Designing a minibinder for a helical site on an Hpt domain

How does a binder cover an oily patch when charged and hydrogen-bonding groups lie all around it? That is the problem posed by this Hpt domain-containing protein from an unclassified Hwangdonia, whose helices display leucines and methionines among serines, lysines and acidic residues.

Target sequence: MNNVKSPYLDLQPLKEDTKNNKDIYVKLIELFLMSIDEYIEVMDKELNTLNWPKLFSVTHKMISSIRMFGASGLEPIMLELECDFRDQNNLERIHKHVNSTLNIFNQVKKELQTELKLIENDET

Starting minibinder, 75 residues: SEIEEIEKIYAFLMKYDPDAALYFLILLVKIEAKKKGISDEEFEELVDELREKFKGNPDNIKEVIKLVEEFLKKN

Here is the predicted structure of the unmutated complex.
Amino acid sequence: MNNVKSPYLDLQPLKEDTKNNKDIYVKLIELFLMSIDEYIEVMDKELNTLNWPKLFSVTHKMISSIRMFGASGLEPIMLELECDFRDQNNLERIHKHVNSTLNIFNQVKKELQTELKLIENDET
Amino acid sequence: SEIEEIEKIYAFLMKYDPDAALYFLILLVKIEAKKKGISDEEFEELVDELREKFKGNPDNIKEVIKLVEEFLKKN
Repeated sequence: MNNVKSPYLDLQPLKEDTKNNKDIYVKLIELFLMSIDEYIEVMDKELNTLNWPKLFSVTHKMISSIRMFGASGLEPIMLELECDFRDQNNLERIHKHVNSTLNIFNQVKKELQTELKLIENDET
Repeated sequence: SEIEEIEKIYAFLMKYDPDAALYFLILLVKIEAKKKGISDEEFEELVDELREKFKGNPDNIKEVIKLVEEFLKKN
């Protein structure tokens, strides 16, 4: 079966940029997974207390990560979240967008984990 | 070596976004510190030093990597 890819992740640019060093490519995927886990944790712990600086900071960092790692389909939602956290408004939209990003990032994590398994199998 | 890989990754990331690069460097070093059994307290001291070095001269990759290397080698 050919792969089933979400519209949110395209690893080909990162593969091209790292083609001379597969170890770097693997490590970057691992870093992206860790950054996703941090985003999920911050939203879980800080959203209900409305810690605006922490919410803004993790969202800002994630925008850079999704651009870098080929998840740019998330960028429109993340940019709206960043603005709402900065402006400290639109609470209903914030909750809707956070829920959407959590669902999407869980799918992206599965795709990244699958990519790591494919690389691991090729190295044997 | 591990420090050579960390430097290559940090340099690669610095081309995209220096603040994101520092964040990911800290995550990379955290992985290595956990492997070595380094305490969270010692690691956070390094993080504070990294942030101060970065704030003073963000473009000096070698200075940042030297601090990481010294930290990892002493343990």

Every structure and every effect on binding described here comes from computation, not measurement. Each variant is made from and compared with the best design so far, called the parent sequence. Residues belong to the binder unless marked as the target's.

Problem: What does L28F, in helix 2, do to binding?

Solution: Predicted binding is weaker. Leucine rests against target L31, and a rigid ring may fit there poorly, but the variant cannot be placed reliably enough to tell.

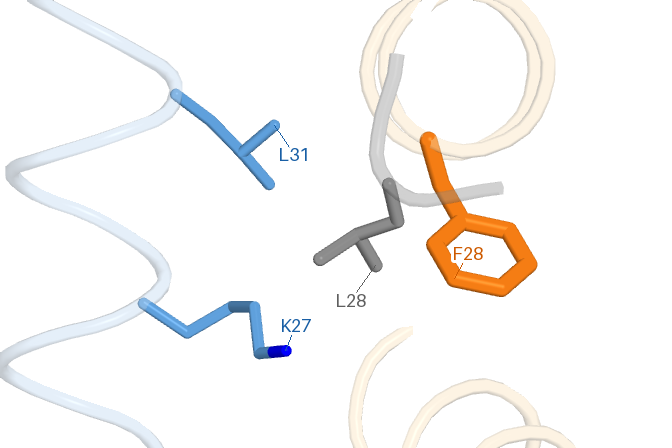
L28F, with the old side chain gray, the new one orange, and target K27 and L31 blue. Throughout, dashed lines are the polar contacts of just the one model drawn; the text goes by what most predictions agree on, which may be fewer bonds.

Problem: How does I9L+L13V+Y23D+F24M, spanning helices 1 and 2, fare?

Solution: It scores far below the parent sequence. The original residues cover much of the site, including target I24, L28, L31 and E38. The variant has no dependable binding geometry, and no single edit can be blamed.

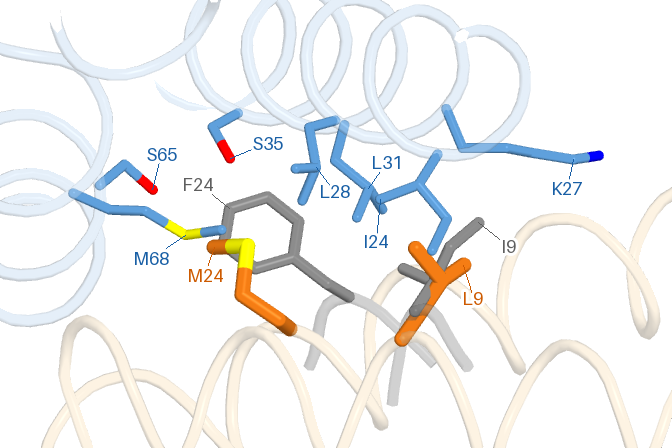
F24M and I9L near target I24, K27, L28, L31 and S65.

Problem: What about Y23D alone?

Solution: It is expected to hurt. Tyrosine lies against target S35 and K61 and hydrogen-bonds to target E38. Aspartate is shorter and could repel that glutamate, though its placement is uncertain.

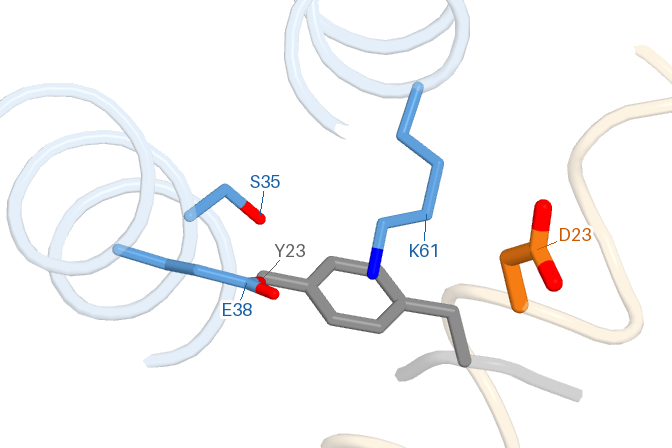
Y23D beside target S35, E38 and K61.

Problem: What follows when F24Y adds a hydroxyl in helix 2?

Solution: Predicted binding is much stronger, and this becomes the parent sequence. Phenylalanine touches target L31, S65 and F69; tyrosine touches target L28, L31 and M68 and hydrogen-bonds to target S65. It probably suits this spot by covering nonpolar surface while pairing with a polar group. Elsewhere, E5 gains a salt bridge to target K27.

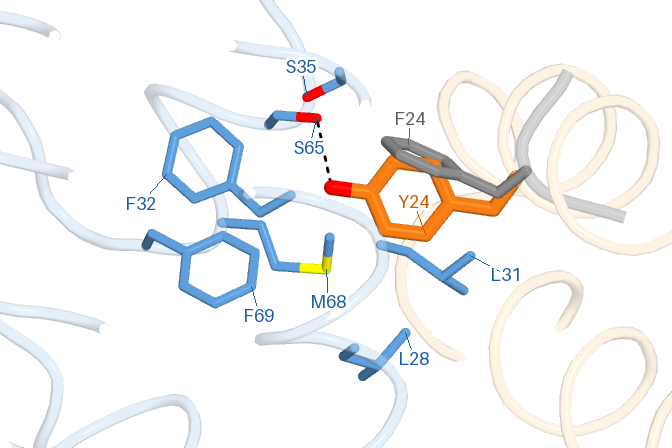
F24Y among target L28, L31, S65, M68 and F69.

Problem: How does K8G+I9M+Y23F+L28M compare?

Solution: The calculation strongly disfavors it. In helix 1, glycine gives up K8's salt bridge to target D23 and its contact with target I24, while F23 cannot hydrogen-bond to target E38. M9 reaches more of the target, but M28 loses target K27, as does E5. The polar losses may add up, and glycine may also loosen the helix.

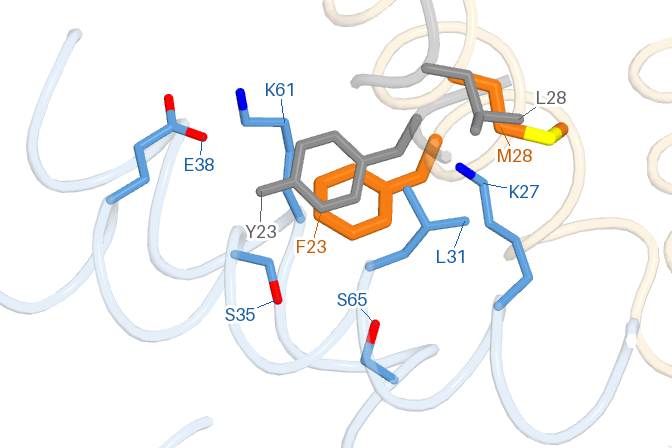
Y23F and L28M with target K27, L31, S35, E38 and K61.

Problem: What is the effect of I9E+F12Y+Y23L+Y24K?

Solution: It is far inferior by the score, and no trustworthy complex emerges. In the parent sequence, both tyrosines make hydrogen bonds, and F12 covers target T18, I24 and L28. Removing those tyrosines while bringing charges near nonpolar surface is a plausible cause.

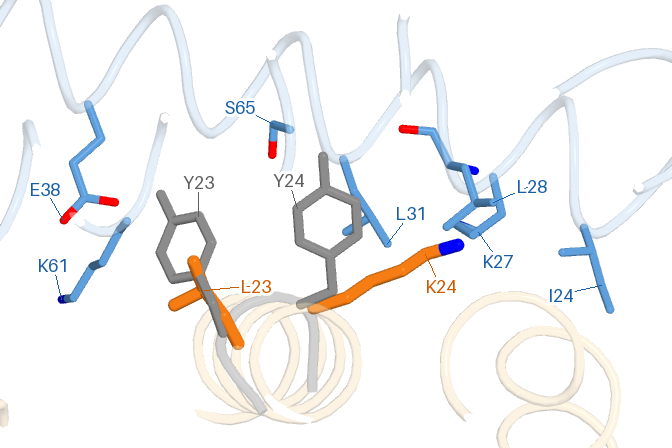
Y24K and Y23L, laid onto the earlier design's pose, near target L28, L31, E38, K61 and S65.

Problem: What happens when L13E puts an acid in helix 1?

Solution: Predicted binding is much weaker. Leucine nestles against target L28 and M68, whereas glutamate only grazes them. Y24 loses both as well, although F12 gains contacts. A carboxylate is costly to take out of water, and these oily neighbors probably offer little in return.

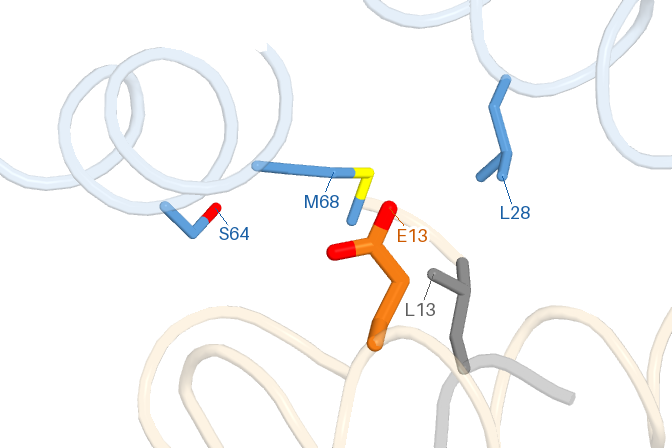
L13E near target L28, S64 and M68.

Problem: How does K8F, exchanging a charge for a ring, turn out?

Solution: It is expected to hurt greatly. Phenylalanine keeps the contact with target I24 but cannot form the salt bridge to target D23, and E5's bridge to target K27 also disappears. New packing elsewhere apparently does not compensate.

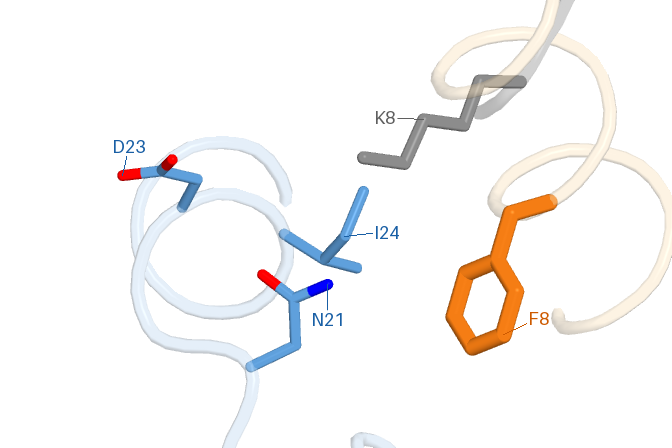
K8F beside target N21, D23 and I24.

Problem: What does a larger side chain in helix 2, A20L, do?

Solution: The calculation favors it, and it is carried forward. Alanine hardly reaches target S64 and M68, while leucine sits against both, probably filling spare room. Binder D17 also gains a hydrogen bond to target S64, and L27 meets target M34.

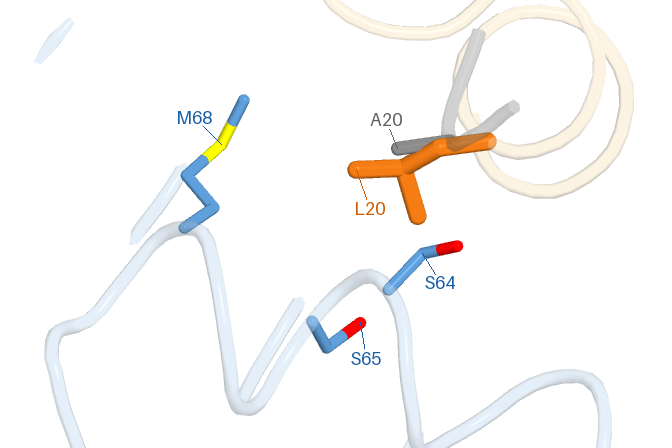
A20L with target S64, S65 and M68.

Problem: Where does I9V+Y16R+D19E+Y23D stand?

Solution: It scores about level with the parent sequence, which is retained. R16 replaces a hydrogen bond to target D17 with a salt bridge, and E19 just brushes target H60. Meanwhile V9 loses target I24, D23 loses target S35 and E38, and K8's bridge breaks. Gains may offset losses, since Y23D alone is disfavored in the starting design.

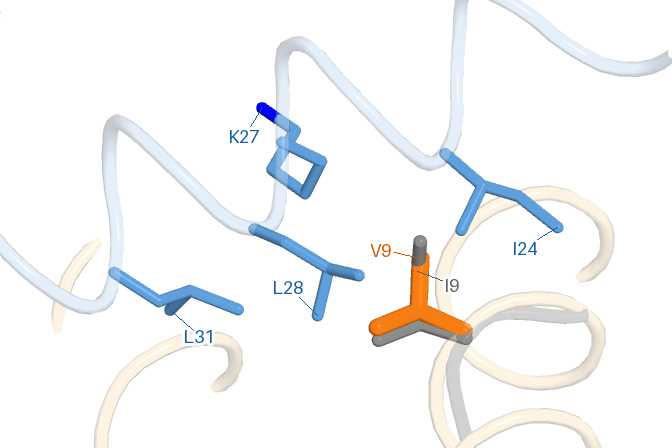
I9V near target I24, K27, L28 and L31.

Problem: What comes of F12H+L20T+Y23E+L27I?

Solution: This variant scores far below the parent sequence. H12 hydrogen-bonds to target D17 but gives up target L14 and L28. T20 loses target S64, E23 keeps only target K61, and K8's bridge is lost, while I27 preserves leucine's contacts. Together, the more polar side chains seem to sacrifice too much packing.

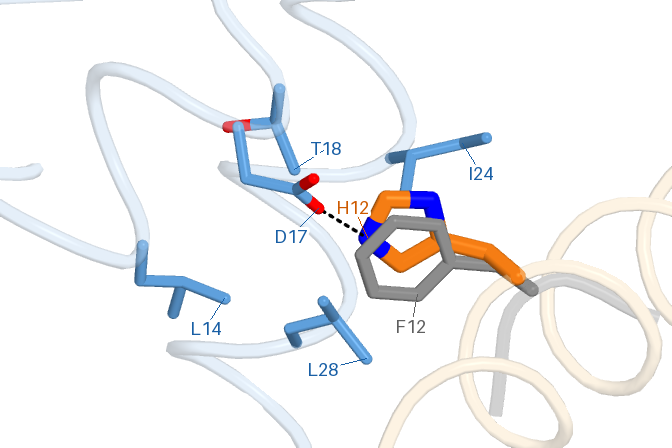
F12H among target L14, D17, T18, I24 and L28.

Problem: How does E5F+Y16R+L28M+K62D perform?

Solution: It is superior by the score and becomes the parent sequence. In helix 1, E5 sits near the like charge of target D23, whereas F5 lies against target D23 and K27. R16 forms a salt bridge with target D17, giving up tyrosine's contact with target M68. M28 keeps leucine's partners, and position 62, in helix 4, has no lasting contact either way. Better charge matching may explain the gain, but no edit is tested alone.

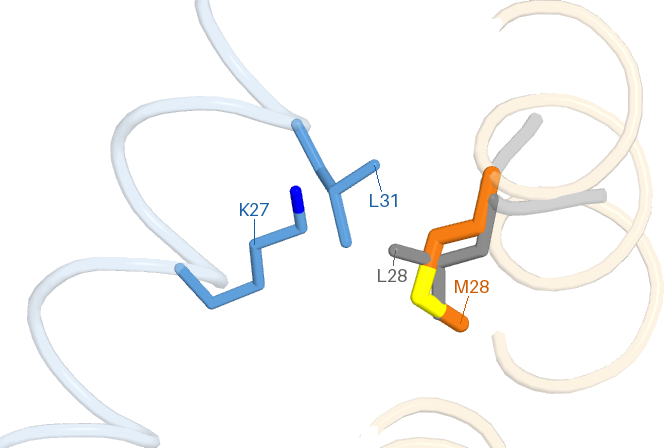
L28M beside target K27 and L31.

Problem: What results from I9T+L13V+Y23D+Y24F?

Solution: Predicted binding is weaker. T9 only skims target I24 and K27, where isoleucine packs, and V13 shifts from target L28 to target M68. Replacing the tyrosines removes their hydrogen bonds to target E38 and S65, which plausibly contributes.

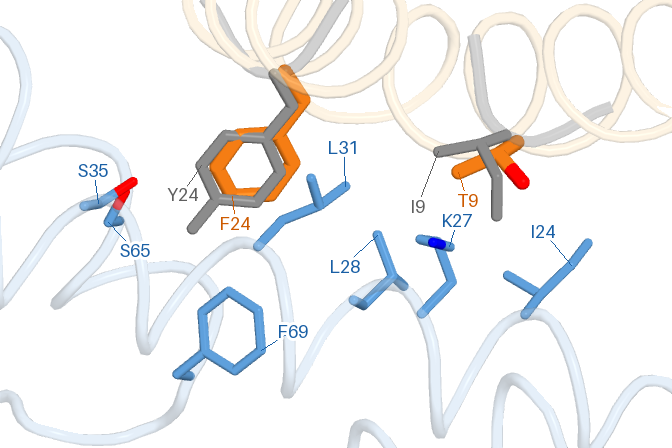
Y24F and I9T with target I24, K27, L28, L31, S65 and F69.

Problem: What does L13V do by itself?

Solution: Predicted binding is essentially unchanged, and leucine stays. Valine trades target L28 for target M68, one nonpolar partner for another. This suggests that the previous variant's decline involves its other edits.

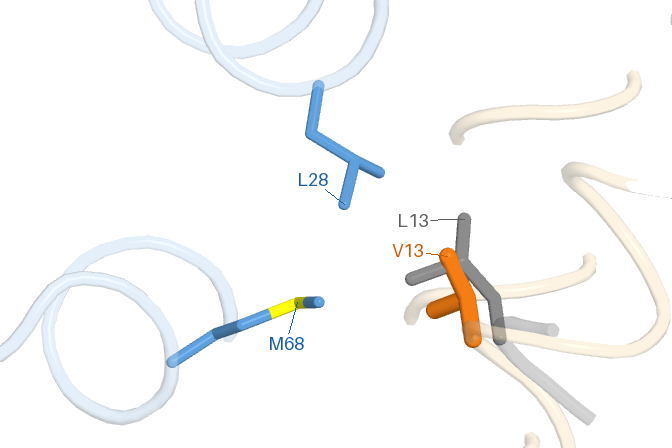
L13V near target L28 and M68.

Problem: How does the calculation judge F5S+D17S+Y23F+L27M?

Solution: It finds little difference, so the parent sequence stands. S5 loses the ring's contacts, loop position 17 remains at the margin, F23 drops the hydrogen bond to target E38, and M27 loses target M34. None of these contacts appears essential in this setting.

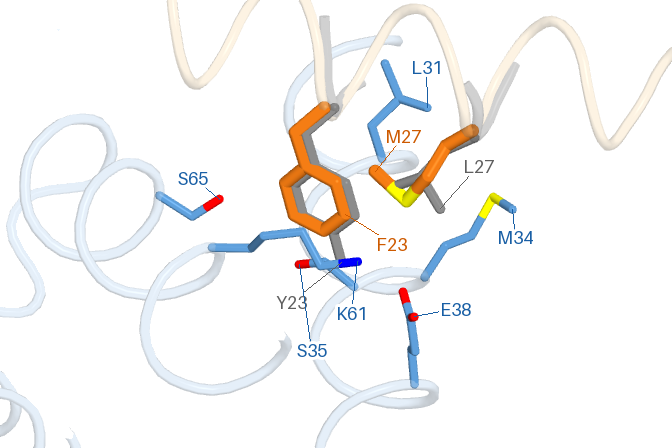
Y23F and L27M near target L31, M34, S35, E38 and K61.

Problem: What if L27S places a small polar residue in helix 2?

Solution: The variant scores about the same and is not adopted. Leucine lies across target L31, M34 and S35, while serine scarcely reaches the first two. The contacts do not explain why this costs so little.

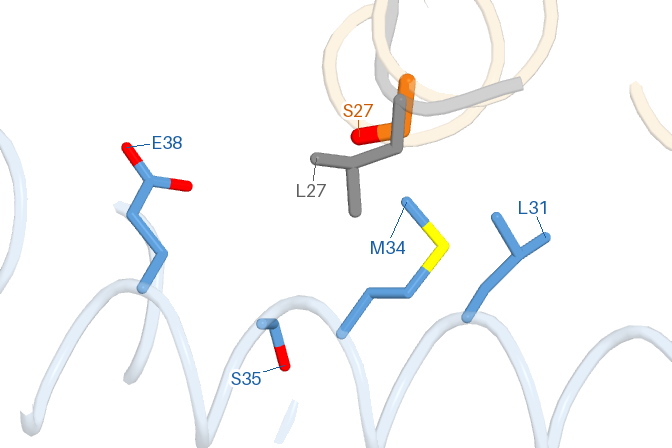
L27S with target L31, M34, S35 and E38.

Problem: What does F12M+L13K+L27S+M28Q do?

Solution: It is strongly disfavored by the calculation, with no reliable bound arrangement. The original side chains cover target I24, L28, L31 and M34, among others. L27S alone is tolerated, so suspicion falls on the other edits or their combination; a penalty for charge at position 13 would agree with L13E.

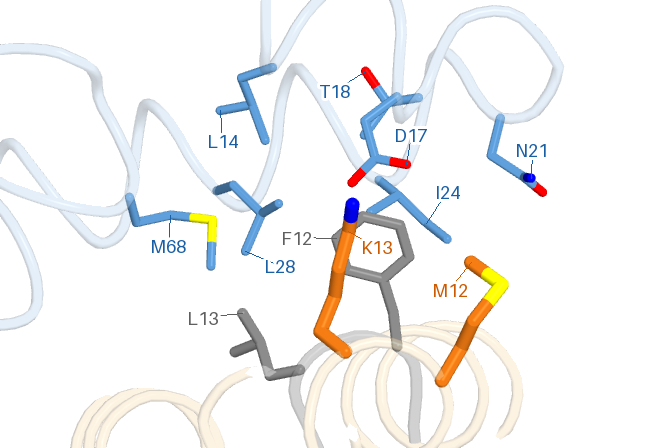
F12M and L13K, laid onto the earlier design's pose, near target T18, I24, L28 and M68.

The best design overall carries E5F+Y16R+A20L+F24Y+L28M+K62D. It scores far above the start, and its interface is modelled with confidence.

Final sequence: SEIEFIEKIYAFLMKRDPDLALYYLILMVKIEAKKKGISDEEFEELVDELREKFKGNPDNIDEVIKLVEEFLKKN

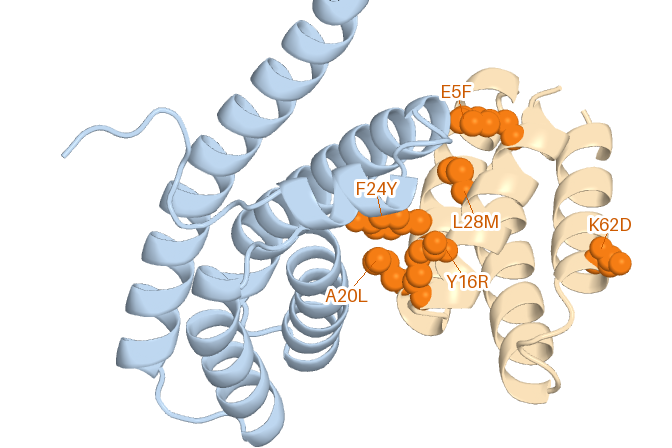
The final complex, with the target pale blue, the binder pale orange and side chains that differ from the start as orange spheres.

The predictions favor a nonpolar center with polar groups matched to their neighbors. The clearest evidence supports tyrosine at 24, covering target L28 and L31 while bonding to target S65, and leucine at 20, against target S64 and M68. Helix 1 contributes I9, F12 and an aliphatic residue at 13, where leucine and valine score alike.

Around that center, the predictions favor lysine at 8, facing target D23. Arginine at 16, facing target D17, is supported only in combination. An aromatic ring at 23 appears to suit target S35 and K61, even without its hydroxyl, and positions 5 and 27 seem permissive. The calculations argue against charge at 13, phenylalanine at 8 or 28, aspartate at 23 as a lone edit, and making several central packing residues polar at once.